Variants of a minibinder against the chemotaxis protein CheW

A methionine on a strand of the chemotaxis protein CheW stood out in this binding site, which ran from a proline-bearing loop across nonpolar strand residues to a glutamate and an arginine. The binder was a helical miniprotein of 65 residues. All structures and binding effects described here were computed, and none was measured.

Target sequence: MSATTDQYVKLEVAGQRYAIRIEEIGEIIKPQHVTAIPGSKPHILGVTNVRGNMVPIVSLRYQMGIEETEMTSMARIIVVDHRGEQVGVKVDGVSQVVQLTSVQPAEGAQAMRDGFNCEGIGHTEEGLLGILSLSRILEGQAWLES

Starting binder sequence: PTEYEIRRLARILLMVLEFNGRATEENTKEVRDFKKRLVKDPKVKTNQQAKDLFVELLPKILERN

Predicted structure:
Amino acid sequence: MSATTDQYVKLEVAGQRYAIRIEEIGEIIKPQHVTAIPGSKPHILGVTNVRGNMVPIVSLRYQMGIEETEMTSMARIIVVDHRGEQVGVKVDGVSQVVQLTSVQPAEGAQAMRDGFNCEGIGHTEEGLLGILSLSRILEGQAWLES
Amino acid sequence: PTEYEIRRLARILLMVLEFNGRATEENTKEVRDFKKRLVKDPKVKTNQQAKDLFVELLPKILERN
Repeated sequence: MSATTDQYVKLEVAGQRYAIRIEEIGEIIKPQHVTAIPGSKPHILGVTNVRGNMVPIVSLRYQMGIEETEMTSMARIIVVDHRGEQVGVKVDGVSQVVQLTSVQPAEGAQAMRDGFNCEGIGHTEEGLLGILSLSRILEGQAWLES
Repeated sequence: PTEYEIRRLARILLMVLEFNGRATEENTKEVRDFKKRLVKDPKVKTNQQAKDLFVELLPKILERN
């Protein structure tokens, strides 16, 4: 099996569409109440209960330098594994699984979107998608150093 | 509360503290004190009570920075 047959899930942030590898996703849940943590940095939206487990929720918008919005009915929380625990990543929407016909590594400024780097550019039948790695975003220096 | 739940909440606390950019050694102390609180507090008997205390304590722990 080659990387060109990998499946991705399309997601939306602030009117822009991106793709993440389906293997990163533990589950995708609908919006639910997130209990804010007063005094926490703004990229941490709070904590919520996912199937009896406490799960911290972080903002992908904030990671991209975009102002956060209220949790709409179209939003989704993508639950991923981070250091052996669940973390939820709020996105503005999730649509369908796609296969990418090709993937180009992100290089230079072309991969940036206002200070946020995609890992690559994927080609689909419908056009180009920026490829993100949620695991790298959660480990990313952007929120530890900013 | 069960030992499993205590360890899970402690790991989540550590992750939240790290997401907030706090120094690793300070985080270790906070996590240890939190675990001790869950073990010793006679009002915290169930896993749900441990979760409720976790939610209550998070802002206070962050404030100590």

The binder's first helix lay along the target's Met54, Pro56 and Val58 and formed salt bridges with its Arg83 and Glu85. The third helix also met Met54, along with the target loop from Ile37 to Ser40. Each round mutated the best design so far and was judged against it.

In round 1, F19L decreased predicted affinity. The binder's Phe19, in the first helix, had rested against the target's Ile44, Val58 and His82, with a backbone hydrogen bond to His43. The leucine variant could not be placed reliably, but a smaller, nonplanar side chain plausibly filled this patch less well.

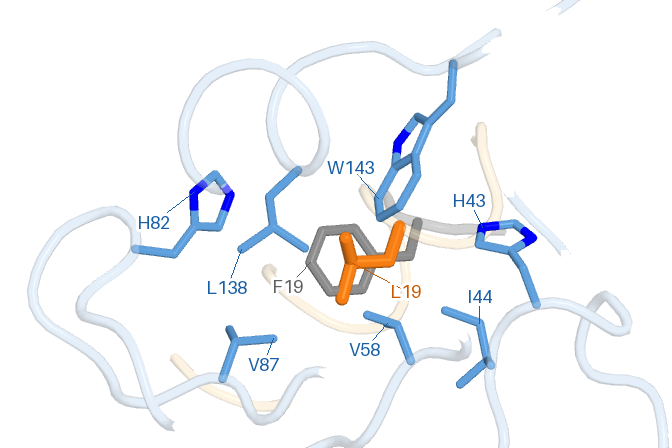
F19L near the target's Ile44, Val58 and His82, with the old side chain in gray, the new one in orange and target residues in blue. Only one of the repeated predictions is pictured each time, with dashes for its possible hydrogen bonds; the description keeps to bonds found in a majority of the models.

Round 2 tried R8H/P59N, which came out behind in the prediction. Arg8, in the binder's first helix, had touched the target's Asn53, paired with Glu85 and hydrogen-bonded to Gln86, while Pro59, in the third, had leaned on the target's Pro38. With both changed and no dependable model of the complex, neither mutation could take the blame alone.

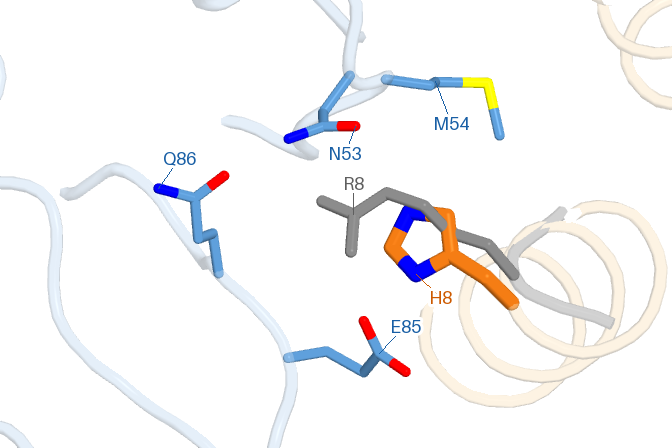
R8H beside the target's Asn53, Glu85 and Gln86.

F19G, in round 3, brought a large predicted loss. Glycine left the binder no side chain to set against the target's Ile44, Val58 and His82, and the binding mode became uncertain. Lost nonpolar burial was the likely cause, perhaps compounded by a more flexible helix.

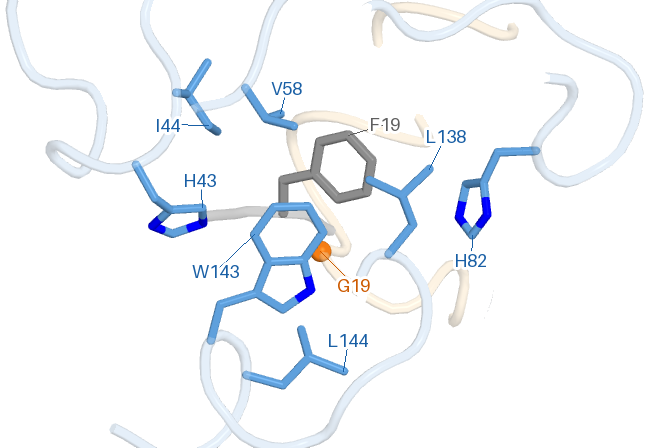
F19G, laid onto the earlier design's pose, among the target's Ile44, Val58 and His82.

Round 4 introduced K51F/E63Q, which was predicted to improve binding. In the binder's third helix, Lys51 had touched the target's Met54 and hydrogen-bonded to the backbone of Gly52, whereas Phe51 lay across Thr48, Asn49 and Met54. Binder Gln63 reached target Pro38, where the glutamate had made no lasting contact. The binder's Ile12, Leu13 and Val16 also picked up the target's Glu85, Met54 and Pro56, respectively, while its Phe54 left Met54. An aromatic ring may have covered the strand surface better than lysine, though neither mutation was tested alone. Both were carried forward.

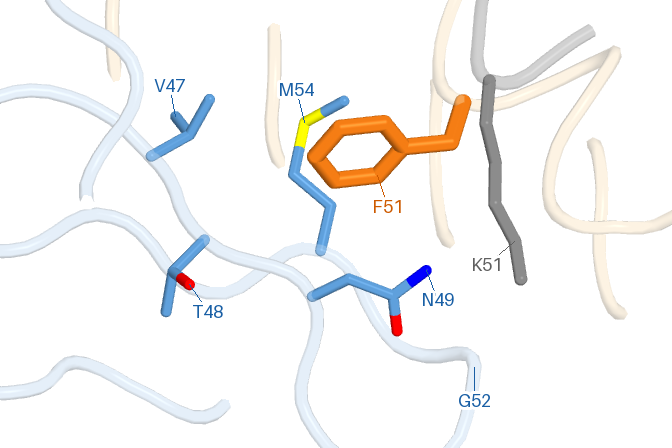
K51F next to the target's Thr48, Asn49, Gly52 and Met54.

With R22K/Q63K in round 5, predicted affinity decreased. Binder position 22, in a loop, had no consistent partner as either arginine or lysine, and Lys63 only grazed the target's Pro38, against which Gln63 had rested. That looser contact may have mattered, but an effect of the loop mutation could not be excluded.

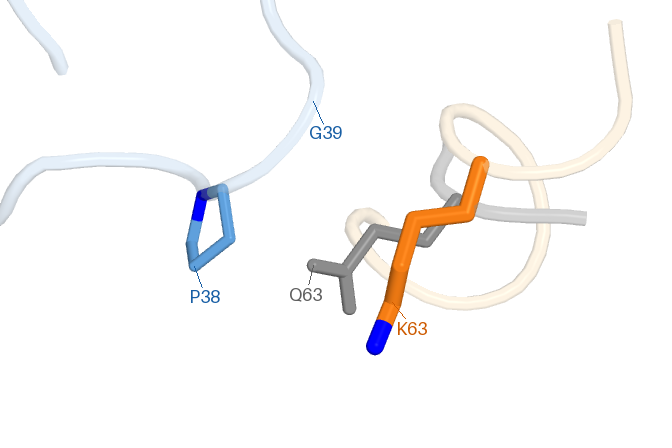
Q63K beside the target's Pro38 and Gly39.

Round 6 applied F19L to the design carrying K51F/E63Q, and it was predicted to impair binding. Here the binder's Phe19 had contacted the target's Ile44, Val58, His82, Val87 and Gln141. Leucine kept Ile44 but otherwise turned to Pro56 and Trp143, and the salt bridge from binder Arg8 to target Glu85 disappeared. Being hydrophobic was apparently not enough without the ring's reach and shape.

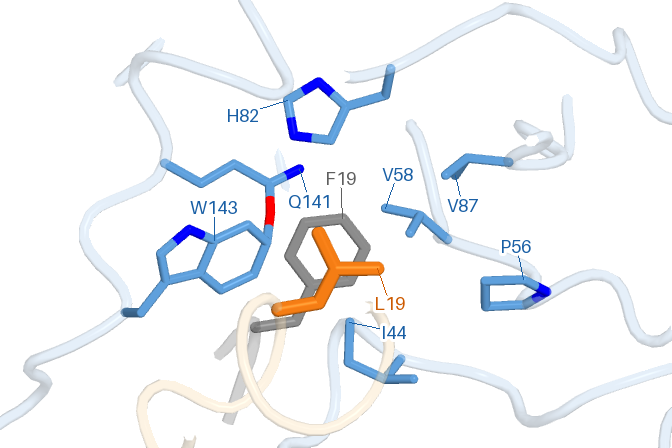
F19L among the target's Ile44, Pro56, Val58, His82 and Trp143.

In round 7, L58R came out far behind in the prediction. Leu58, in the binder's third helix, had sat against the target's Ile37, and the arginine variant had no trustworthy placement. A long, charged side chain was probably costly to bury in this aliphatic contact.

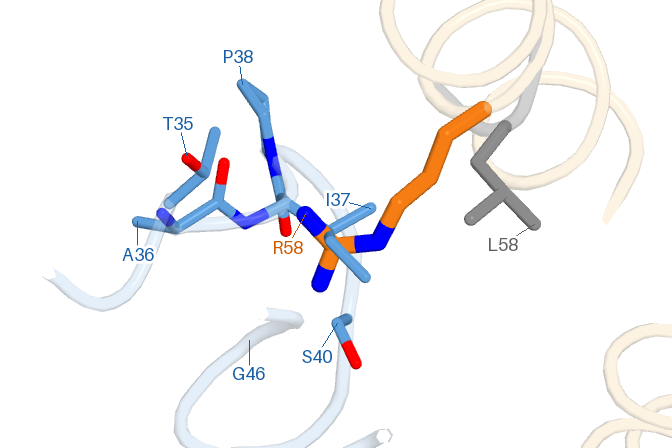
L58R, superimposed on the earlier design's pose, near the target's Thr35, Ile37 and Pro38.

F19Y followed in round 8 and sharply decreased predicted affinity. The binder's tyrosine kept the target's Ile44 and Gln141 and hydrogen-bonded to His82, but gave up the packing against Val58, His82 and Val87. Elsewhere, binder Phe51 added target Val47. Accommodating the hydroxyl seemed to draw the ring off its nonpolar seat, at a cost the hydrogen bond did not repay.

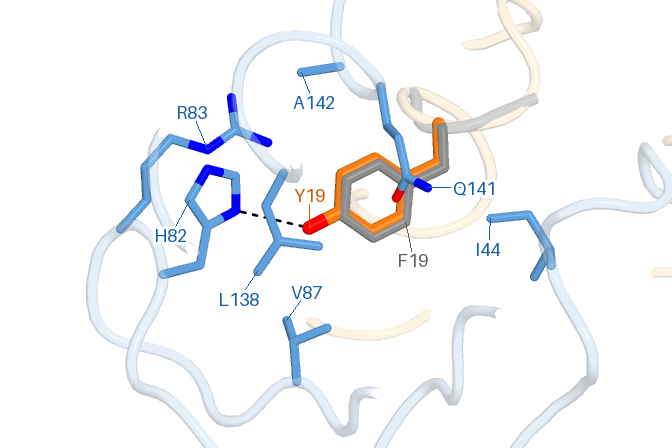
F19Y with the target's Ile44, His82, Val87 and Gln141.

Round 9 tested N20D, and the predicted loss was large. Asn20, in the binder's first helix, had nestled against the target's Ser40, hydrogen-bonding to it and to the backbone of Lys41. No reliable complex emerged with aspartate. Since the two side chains are similar in size, the added charge or the missing amide donor was the likely problem.

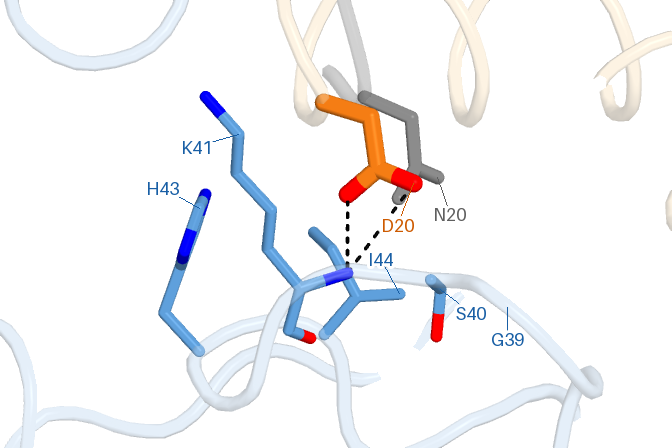
N20D beside the target's Ser40 and Lys41.

R8K, in round 10, left predicted affinity about the same. The binder's Arg8 had made a hydrogen bond to the target's Asn53 and a salt bridge to Glu85, whereas lysine simply lay against Asn53. Those polar links appeared to add little, and the mutation was not kept.

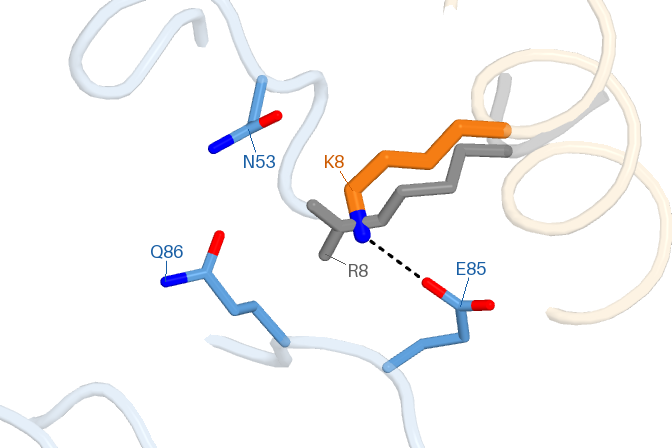
R8K near the target's Asn53, Glu85 and Gln86.

In round 11, F51I was predicted to impair binding severely. The binder's Phe51 had spanned the target's Thr48, Asn49 and Met54, and with isoleucine the docking was uncertain. A shorter, beta-branched side chain probably could not cover the same surface as the flat ring.

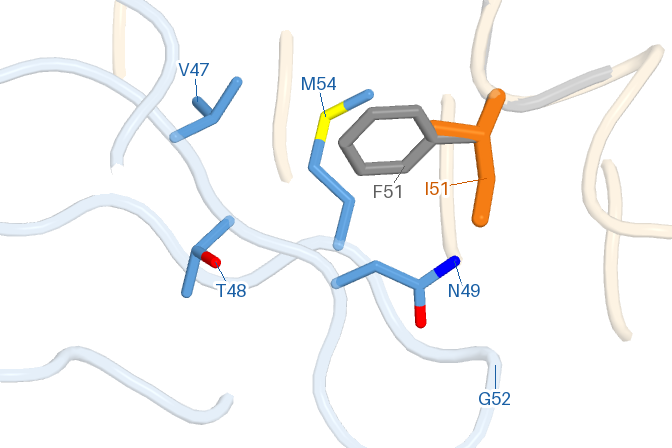
F51I, laid onto the earlier design's pose, by the target's Thr48, Asn49 and Met54.

Round 12 made M15V, which came out about level in the prediction. Met15, in the binder's first helix, had touched the target's Pro56, His82, Glu85 and Val87. Valine reached only Glu85, and binder Arg8 lost its salt bridge to that residue. The contacts did not explain why so much could go at so little cost. Methionine stayed.

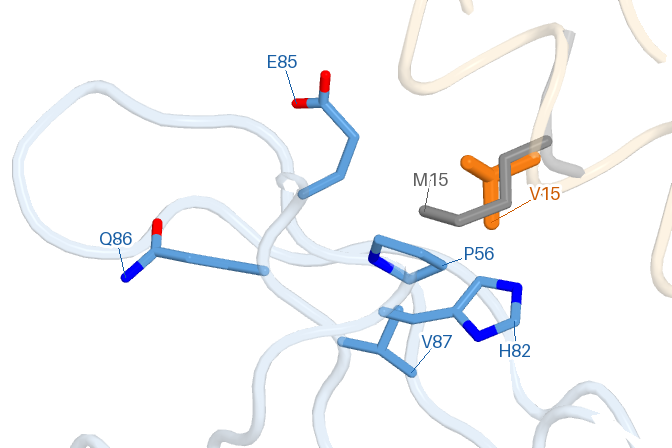
M15V among the target's Pro56, His82, Glu85 and Val87.

L13A, in round 13, produced a large predicted gain. Leu13, in the binder's first helix, had touched the target's Met54, while alanine made no persistent contact. Binder Phe19 gained target Pro56, and binder Met15 lost target Val87. Removing bulk near Met54 may have let the helix settle better, although the contacts alone did not account for the size of the effect. L13A joined the best design so far.

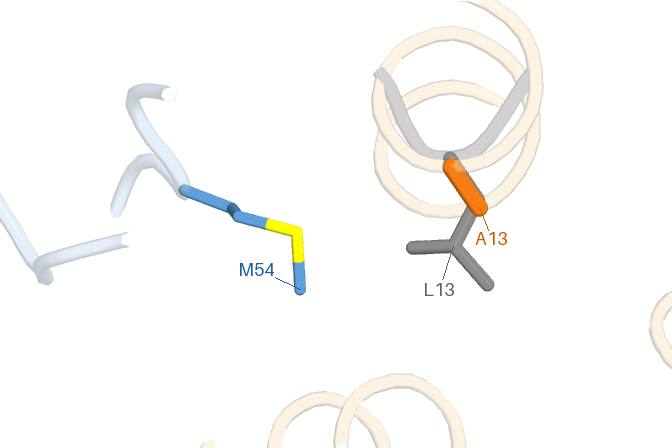
L13A next to the target's Met54.

Round 14 tried R8H alone, with essentially no change in predicted affinity. Binder Arg8 had hydrogen-bonded to the target's Asn53 and paired with Glu85; histidine rested on Asn53 and hydrogen-bonded to Glu85. This tolerance cast suspicion on P59N in round 2, though the surrounding design had since changed. Arginine was retained.

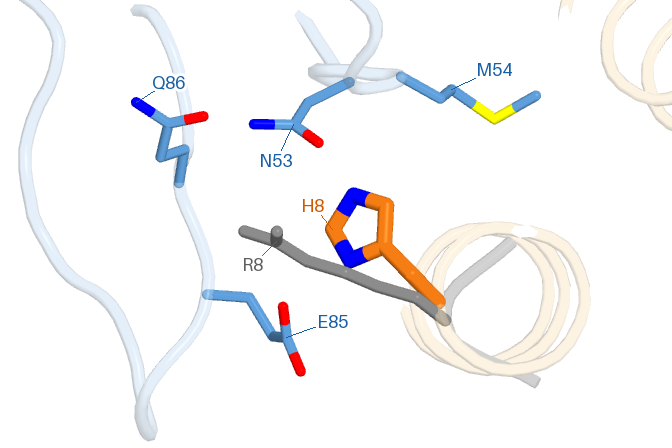
R8H with the target's Asn53, Met54 and Glu85.

In round 15, I12G increased predicted affinity. Ile12, in the binder's first helix, had pressed against the target's Met54, Pro56 and Glu85, whereas glycine only brushed the first two. The binder's Leu9, Met15 and Phe19 gained contacts with the target's Asn53, Pro56 and Leu138, respectively, while its Arg8 lost the salt bridge to Glu85. Glycine usually destabilizes a helix, but here a closer approach to the target may have outweighed that cost. The mutation was carried forward.

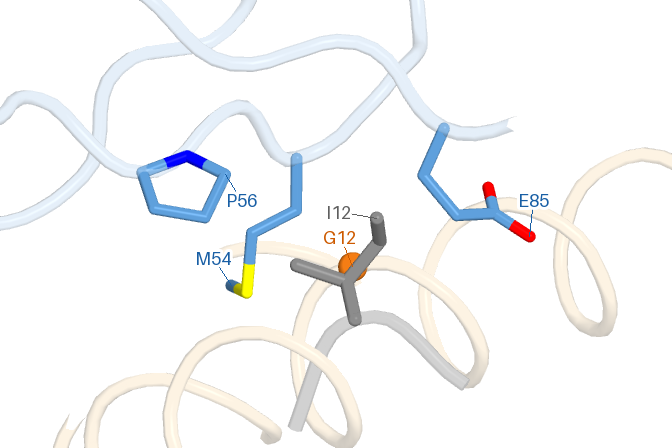
I12G facing the target's Met54, Pro56 and Glu85.

Round 16 tested G12E, which fell far behind in the prediction. Where glycine had hardly met the target, binder Glu12 lay against the target's Asn53 and Met54 and hydrogen-bonded to the latter's backbone, but sat close to the like charge of Glu85. Binder Arg8 gained contacts with target Gly52 and Asn53, while the binder's Leu9, Arg11 and Met15 lost their packing against the target's Asn53, Glu85 and His82, respectively. Charge repulsion and renewed bulk probably both contributed.

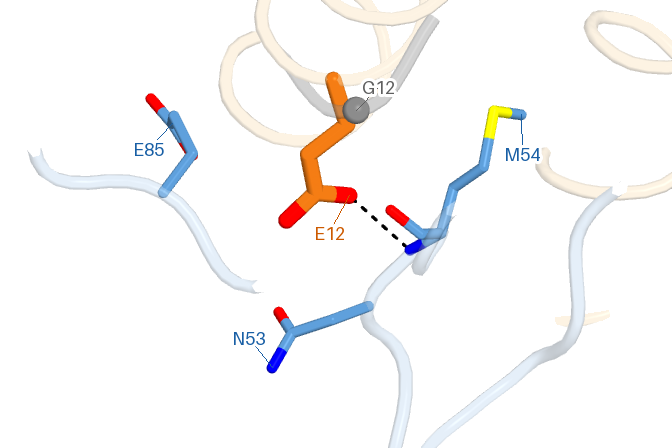
G12E near the target's Asn53, Met54 and Glu85.

R11H, in round 17, made no appreciable difference to predicted binding. Arg11, in the binder's first helix, had lain against the target's Glu85 and formed a salt bridge with it. Histidine kept the packing and offered a hydrogen bond, apparently an adequate substitute. It was not adopted.

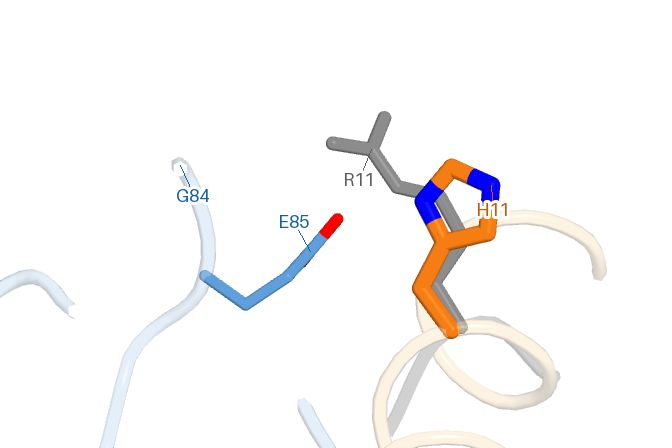
R11H beside the target's Gly84 and Glu85.

The best design overall came from round 15 and carried I12G/L13A/K51F/E63Q. It came out far ahead of the start in the prediction, and its interface was modelled with confidence.

Final binder sequence: PTEYEIRRLARGALMVLEFNGRATEENTKEVRDFKKRLVKDPKVKTNQQAFDLFVELLPKILQRN

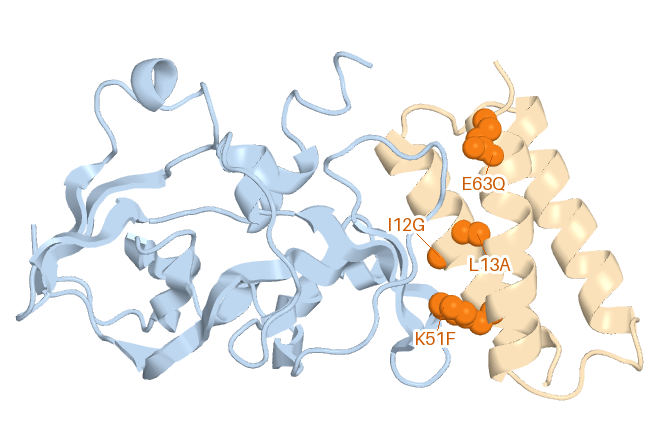
The whole final complex, with the target in pale blue, the binder in pale orange and the side chains that differ from the start as orange spheres.

The predictions favored a binder anchored by two phenylalanines. Phe19 sat among the target's Ile44, Pro56, Val58, His82, Val87 and Leu138, where leucine, glycine and tyrosine all did worse. Phe51 covered the target's Val47, Thr48, Asn49 and Met54, where isoleucine was a poor replacement. Along the target's loop, they favored a nonpolar Leu58 against Ile37 and a neutral Asn20 bonded to Ser40 and Lys41, although each of these binder residues was compared only with one charged alternative.

Near the target's Met54, the predictions favored very small residues in the first helix, glycine at binder position 12 and alanine at 13, even at the price of direct contacts. Binder positions 8, 11 and 15 tolerated the single mutations tried, and neither salt bridge to the target's Glu85 appeared essential on its own. The changes to avoid, by these predictions, were replacing either anchoring ring, adding a hydroxyl at binder position 19, restoring bulk at 12 or 13, and placing an acid at 12 or 20 or an arginine at 58.